# Fitting a Helical Minibinder to Interleukin-10

This site on interleukin-10, an anti-inflammatory cytokine, posed a problem of mixed chemistry. A helix rich in aromatic and aliphatic side chains lay near loops bearing both acids and bases, so a binder had to cover hydrophobic surface while accommodating polar groups. All structures and binding outcomes described here are computational predictions, not experimental measurements.

Target sequence: MPTWMLLFCLLCVTSSNLSSALEDNCKTFSTTLPNMLRELRAAFSSVKTYFQTRDKLETKLIDKSLLEELKSYLGCQALSEMIKFYLEEVMPRAEENELDVKEDVGSLGEKLKALRLRLKRCHRFLPCEDNSRVVKQVRNTYKELQEQGVYKAMGDFDIFIGYMEEYLTMHIGK

Starting minibinder, 77 residues: SEEERRRILQHFKDELRRRFQRFLDDVAAGLDLEEAAEELAAAVENIDEQVREHVPGYAGEFRELIREQAAEALARL

Computed backbone of the complex, before any changes:
Amino acid sequence: MPTWMLLFCLLCVTSSNLSSALEDNCKTFSTTLPNMLRELRAAFSSVKTYFQTRDKLETKLIDKSLLEELKSYLGCQALSEMIKFYLEEVMPRAEENELDVKEDVGSLGEKLKALRLRLKRCHRFLPCEDNSRVVKQVRNTYKELQEQGVYKAMGDFDIFIGYMEEYLTMHIGK
Amino acid sequence: SEEERRRILQHFKDELRRRFQRFLDDVAAGLDLEEAAEELAAAVENIDEQVREHVPGYAGEFRELIREQAAEALARL
């Protein structure tokens, strides 16, 4: 009899807590999160001026509609999709096209990847895989801006870090 | 409002059903049963916590749905 089939059945039984090992993964994450966010901000500081001075548009890509989505019942998938957007679309394009900051963008990407991996260890974060309509709009706006999209998205990354921090601290003690 | 709470509940019901179907599809595709079960358990726990946070009045009903989905999945294995 597979061990996980027994655990599967016990998951169906009431509020009896079988997830204390899962909870331990979330507890150790809460003590490391402030440092990981500090490291992410430090890595961004190396590229901040480069991208923000090249961003010629006043409108924000990362705005209050995203923050409201993050605060809603759709917040988990919104966070997951935004991290994916930066890691899979924005930062690779910035690395490829912006040789002067290629290594610094690579370092920033590695810090964000490390954060995503830690989030995945805690069942409270990032097992969510639905499409967010708000994030789809962010992605579409990014694509419509073509070459300017990279400067806007990277320039707004400190706003995203702030929104992400707000989401994570709200859910960390649960 | 009650309409909003039912819409939120339906969202999590749909997500729960998708995660059980993904588990069954992964096992049928030959993925490791233990890994697939761990992934499902984490997702179910997350969804259950979100139901308790956002629509707590439906927590008992949702737990019954988890049991029904688990029983169906076990029968098809």

The binder's first helix lay against the target's loops around Tyr73 and Glu129. Its second helix stretched from target Trp4 past His123 to Tyr73, and its third covered target Phe8 and Cys12. Each design was made from the best design so far and compared with it, and mutations were kept only where stated.

## 1. E38M+E49Q

E38M+E49Q, in helix 2, was disfavored by the calculation. Binder Glu49 had hydrogen-bonded to target His123 and formed a salt bridge with Arg124, whereas neutral glutamine only grazed them. Met38 merely brushed target Leu6. Losing interactions without replacing them may explain the result, although neither mutation was tested alone.

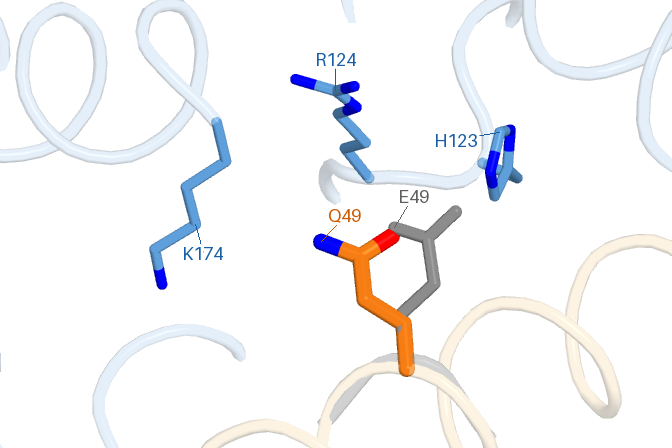
E49Q is shown with the old side chain in gray, the new one in orange, and target His123, Arg124 and Lys174 in blue. Throughout, dashed lines are the polar contacts of just the one model drawn; only those that persist from model to model count as bonds in the text.

## 2. E15D+A37T+E38D

E15D+A37T+E38D ranked lower. Binder Glu15 had sat near the like-charged target Asp130, Ala37 had rested against target Trp4, and Glu38 had lacked a steady partner. The mutant could not be placed reliably on the target, so its contacts offered no explanation.

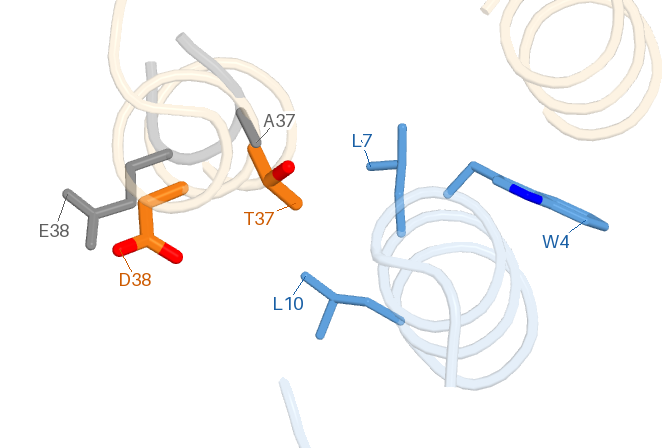
A37T and E38D are shown with target Trp4, Leu7 and Leu10.

## 3. R19E

The predicted effect of R19E, in helix 1, was negative. Arginine had donated a hydrogen bond to the backbone of target Pro127. Glutamate could not, and it brought a negative charge near target Glu129, which lost its salt bridge to binder Arg22. Repulsion from this acidic loop was a plausible cause.

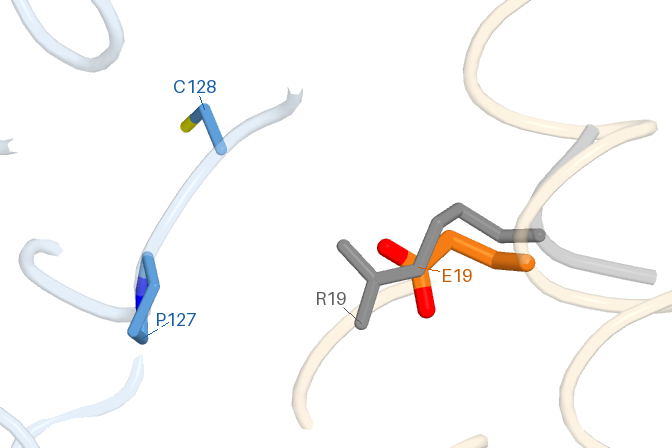
R19E is shown beside target Pro127 and Cys128.

## 4. F20M+R67V

F20M+R67V was predicted to impair binding. In helix 3, Arg67 had lain against target Cys12 and hydrogen-bonded to its backbone, while Phe20 in helix 1 had skimmed target Phe8. Neither replacement held a steady contact, and the binder shifted, losing packing on target Trp4. Valine's short reach may have contributed.

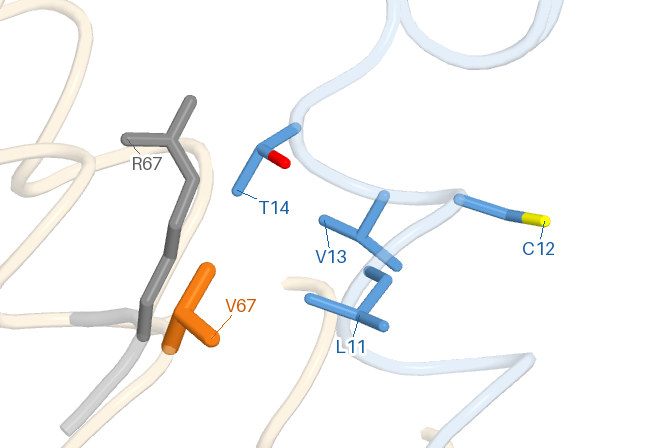
R67V is shown with target Leu11, Cys12, Val13 and Thr14.

## 5. R18M

R18M, in helix 1, was predicted to be strongly deleterious. Arginine had formed a salt bridge with target Asp130, and with uncharged methionine no dependable binding mode emerged. This single mutation suggested that a positive charge here helped to anchor the binder on the acidic loop.

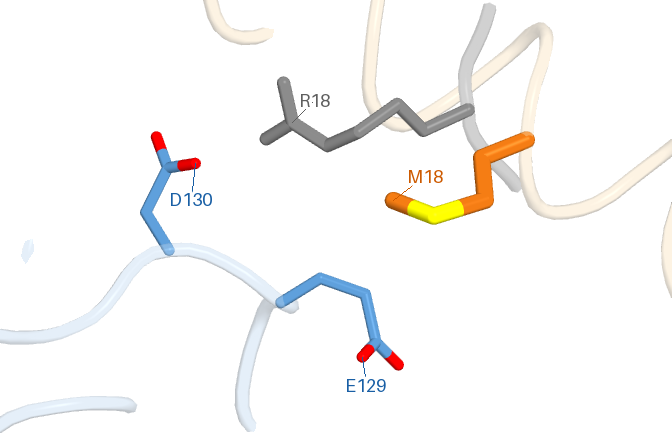
R18M is shown near target Glu129 and Asp130.

## 6. E34D+Q50R+H54Y

E34D+Q50R+H54Y was favored by the calculation and became the best design so far. At one end of helix 2, Asp34 exchanged glutamate's packing on target Trp4 for hydrogen bonds to Thr3. At the other, Tyr54 retained histidine's contact with target Tyr73, added packing on Ser72, and hydrogen-bonded to the backbones of Lys71 and Ser72. Position 50 touched the target only lightly before and after. New hydrogen bonds at both ends may have helped, but the binder also moved, and no single mutation could be credited.

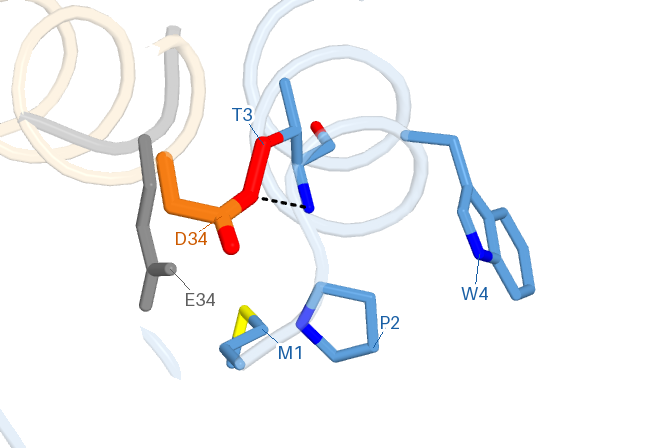
E34D is shown with target Met1, Pro2, Thr3 and Trp4.

## 7. R50M

R50M ranked lower. Methionine settled against target Tyr73, which arginine had only brushed. Elsewhere, however, binder Arg18 lost its salt bridge to target Asp130, and binder Tyr54 lost its bond to the backbone of target Lys71. These losses apparently outweighed the local gain.

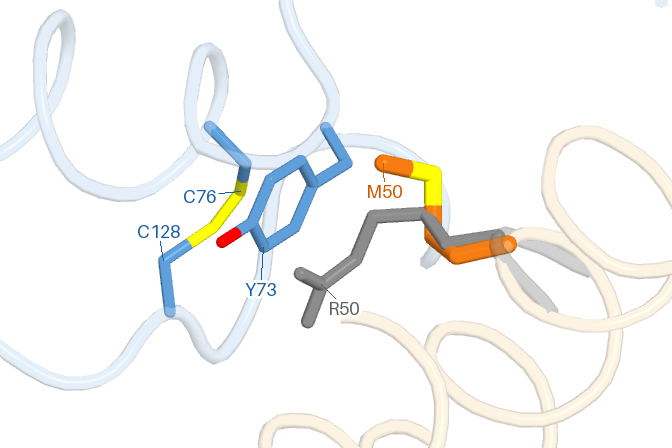
R50M is shown with target Tyr73, Cys76 and Cys128.

## 8. R22Y+E45D+L74I

R22Y+E45D+L74I was strongly disfavored. Tyr22 forfeited arginine's salt bridge to target Glu129. Asp45 kept glutamate's packing partners, target Leu22 and His123, and gained hydrogen bonds to Ser19 and His123. Ile74, like leucine, met target Leu7 and Leu11. The binder shifted, and its Glu49 lost the bond to target His123. The contacts did not single out a cause.

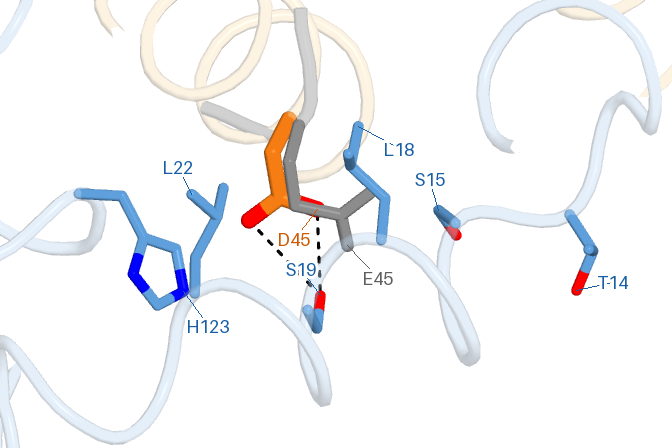
E45D is shown among target Leu18, Ser19, Leu22 and His123.

## 9. F23M+Y54I

F23M+Y54I had a large negative predicted effect. Binder Phe23 had contacted target Leu7, and binder Tyr54 had engaged target Lys71 through Tyr73. The mutant gave no trustworthy placement. Isoleucine lacks tyrosine's reach and hydroxyl group, but the loss of either aromatic ring could have mattered.

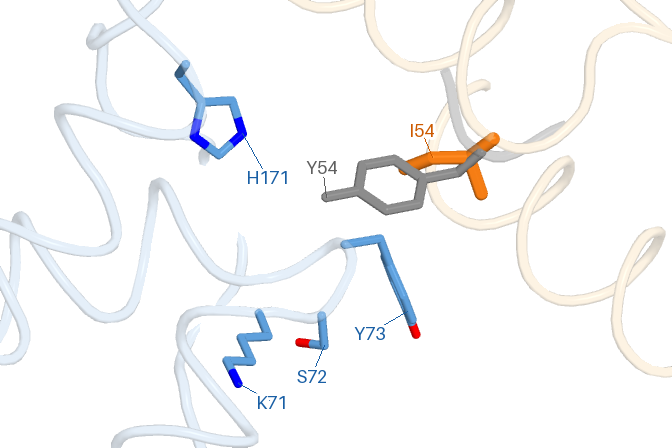
Y54I is shown with target Lys71, Ser72, Tyr73 and His171.

## 10. E49Y

E49Y was predicted to improve binding and was carried forward. Glutamate had hydrogen-bonded to target His123 and paired with Arg124. Tyrosine instead lay against target Arg124 and His171 and hydrogen-bonded to the latter. As the binder shifted, its Arg18 switched from target Asp130 to Glu129, and its Arg22 lost the bridge there. Unlike glutamine in design 1, tyrosine probably repaid the lost charge with broad ring packing and a new polar partner.

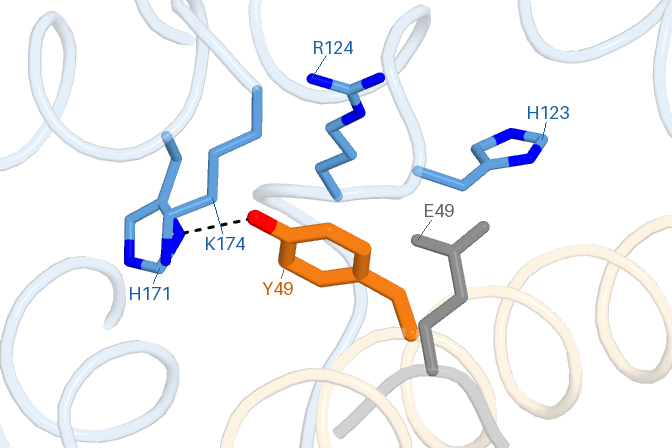
E49Y is shown with target His123, Arg124, His171 and Lys174.

## 11. E45L+Y49E+R67N

E45L+Y49E+R67N ranked far lower. Leu45 still met target Leu22 and His123 but could not keep glutamate's hydrogen bond to the histidine. Glu49 regained its salt bridge while giving up target His171, and position 67 moved from target Cys12 to Leu11. Reversing the previous gain probably accounted for part of the decline.

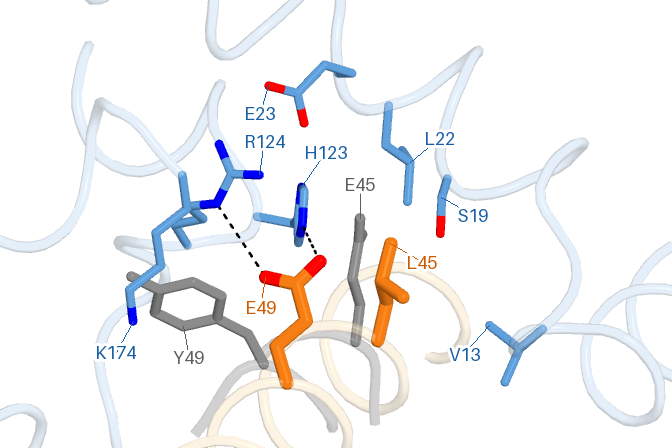
E45L and Y49E are shown with target Val13, Leu22, His123 and Arg124.

## 12. A73V

A73V, in helix 3, was predicted to be neutral and was not kept. Alanine had touched target Phe8, whereas valine found no steady partner. Binder Leu33 and Asp34 rearranged their contacts around target Thr3. The alanine contact therefore seemed dispensable.

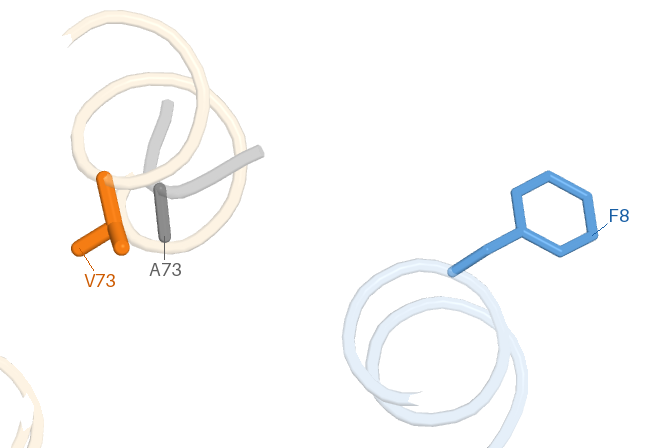
A73V is shown beside target Phe8.

## 13. E53F+R67K

E53F+R67K was predicted to be beneficial and became the best design so far. Binder Glu53 had formed a salt bridge with target Lys174. Phenylalanine stayed against that lysine and spread onto target Met170 and His171, while binder Tyr54 traded its bond to target Lys71 for one to His171. Lys67 preserved arginine's packing on target Cys12. The added aromatic packing was an attractive explanation, but the two mutations were not separated.

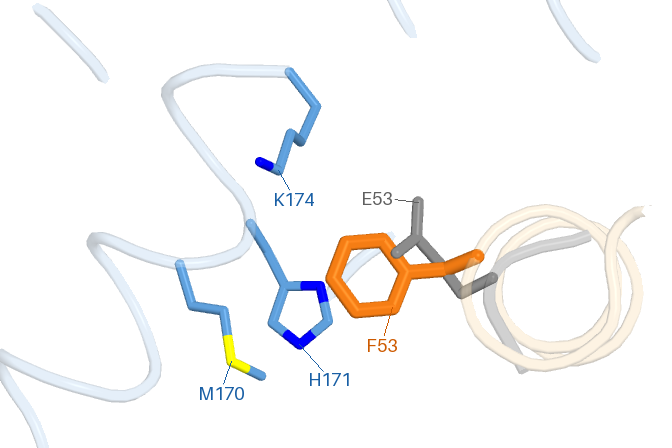
E53F is shown with target Met170, His171 and Lys174.

## 14. A42L+A73L

A42L+A73L left the ranking essentially unchanged. Binder Ala42 had fitted against target His123 and Pro127, but leucine only grazed Leu22 and Leu126. Leu73, like valine before it, lost contact with target Phe8. The binder shifted, and new packing by its Glu45 and Asn46 may have compensated.

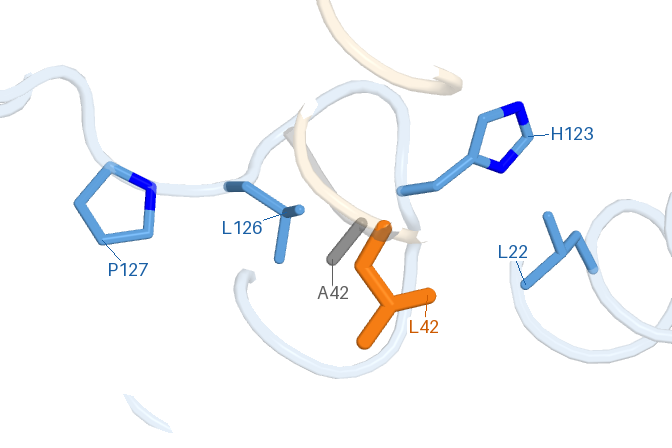
A42L is shown with target Leu22, His123, Leu126 and Pro127.

## 15. I8W+H11K

I8W+H11K, in helix 1, was predicted to impair binding severely. Trp8 kept isoleucine's contact with target Tyr73 and added Ser72. Lys11 also reached Tyr73 but lost histidine's packing on target Leu74 and its hydrogen bond to Gln77. Extra bulk at position 8, or a flexible cation replacing a ring at 11, could have been responsible.

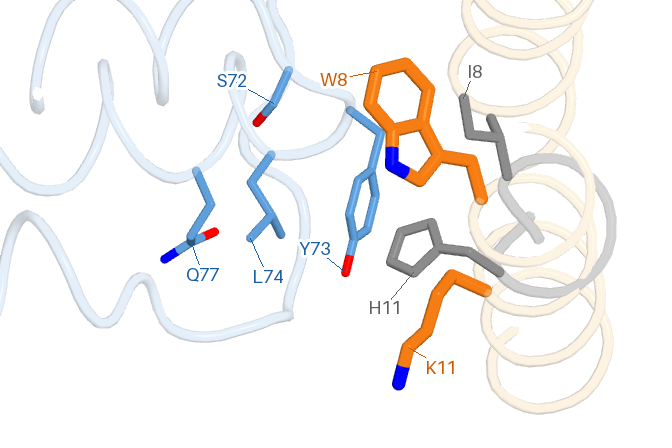
I8W and H11K are shown with target Ser72, Tyr73, Leu74 and Gln77.

## 16. A43Q

The predicted effect of A43Q, in helix 2, was negligible. Glutamine rested on target Pro127, which alanine had scarcely reached, but binder Asn46 lost its own packing on that proline. One contact appeared simply to replace another.

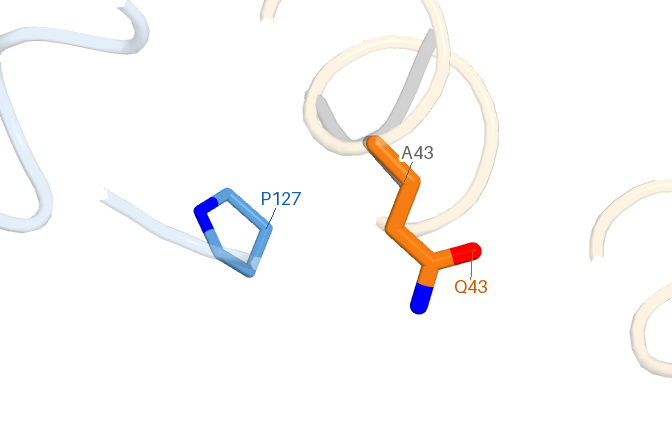
A43Q is shown beside target Pro127.

## 17. H11F+Y54H+L65F

H11F+Y54H+L65F was predicted to be neutral. Phe11 retained packing on target Tyr73 and Leu74 without the bond to Gln77, hinting that the ring mattered more than the bond. His54 still met target Ser72 and Tyr73 but lost tyrosine's hydrogen bonds, and position 65 stayed off the target. Binder Arg22 regained its salt bridge to target Glu129, so compensation may have hidden individual costs.

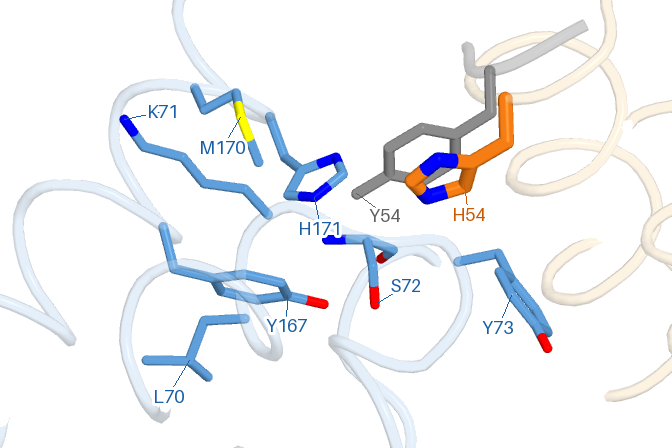
Y54H is shown with target Lys71, Ser72, Tyr73 and His171.

## The resulting binder

Design 13 was the best overall. It carried E34D+E49Y+Q50R+E53F+H54Y+R67K, ranked far higher than the start, and had a confidently predicted interface.

Final sequence: SEEERRRILQHFKDELRRRFQRFLDDVAAGLDLDEAAEELAAAVENIDYRVRFYVPGYAGEFRELIKEQAAEALARL

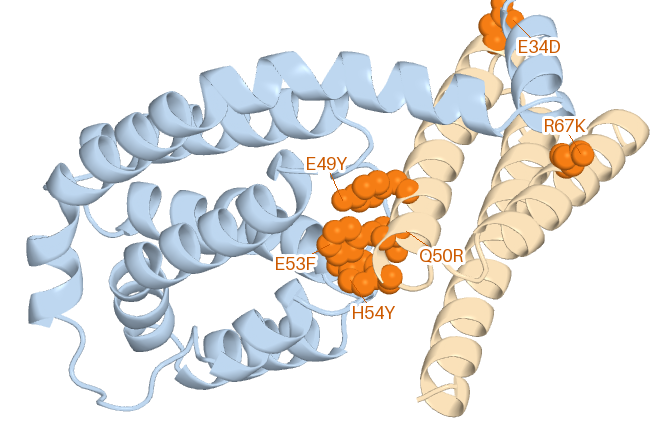
The final complex is shown with the target in pale blue, the binder in pale orange, and the mutated side chains as orange spheres.

## What the predictions favored

Helix 2 carried much of the modelled interface. The predictions favored aromatic side chains at binder positions 49, 53 and 54, facing target Arg124, Met170, His171 and the Tyr73 loop. Only Tyr49 was supported by a single mutation, and histidine at 54 was tolerated in one combination. Nearby, binder Glu45 and Asn46 supplied hydrogen bonds around target His123, and arginine was preferred to methionine at 50.

On helix 1, the calculation favored arginine at 18 and 19, near the acidic loop. Isoleucine at 8 and a ring at 11 appeared to suit the surface around target Tyr73. Hydrophobic binder residues, including Phe23, Leu40 and Leu74, covered target Trp4 and Phe8, and a long side chain at 67 reached target Cys12.

The predictions argued against removing the charge at 18 or placing an acid at 19. With less certainty, because the mutations came in groups, they also disfavored replacing Glu45, shortening residue 67, or losing the rings at 11, 23 and 54. Enlarging the alanines at 42, 43 and 73 brought no predicted gain.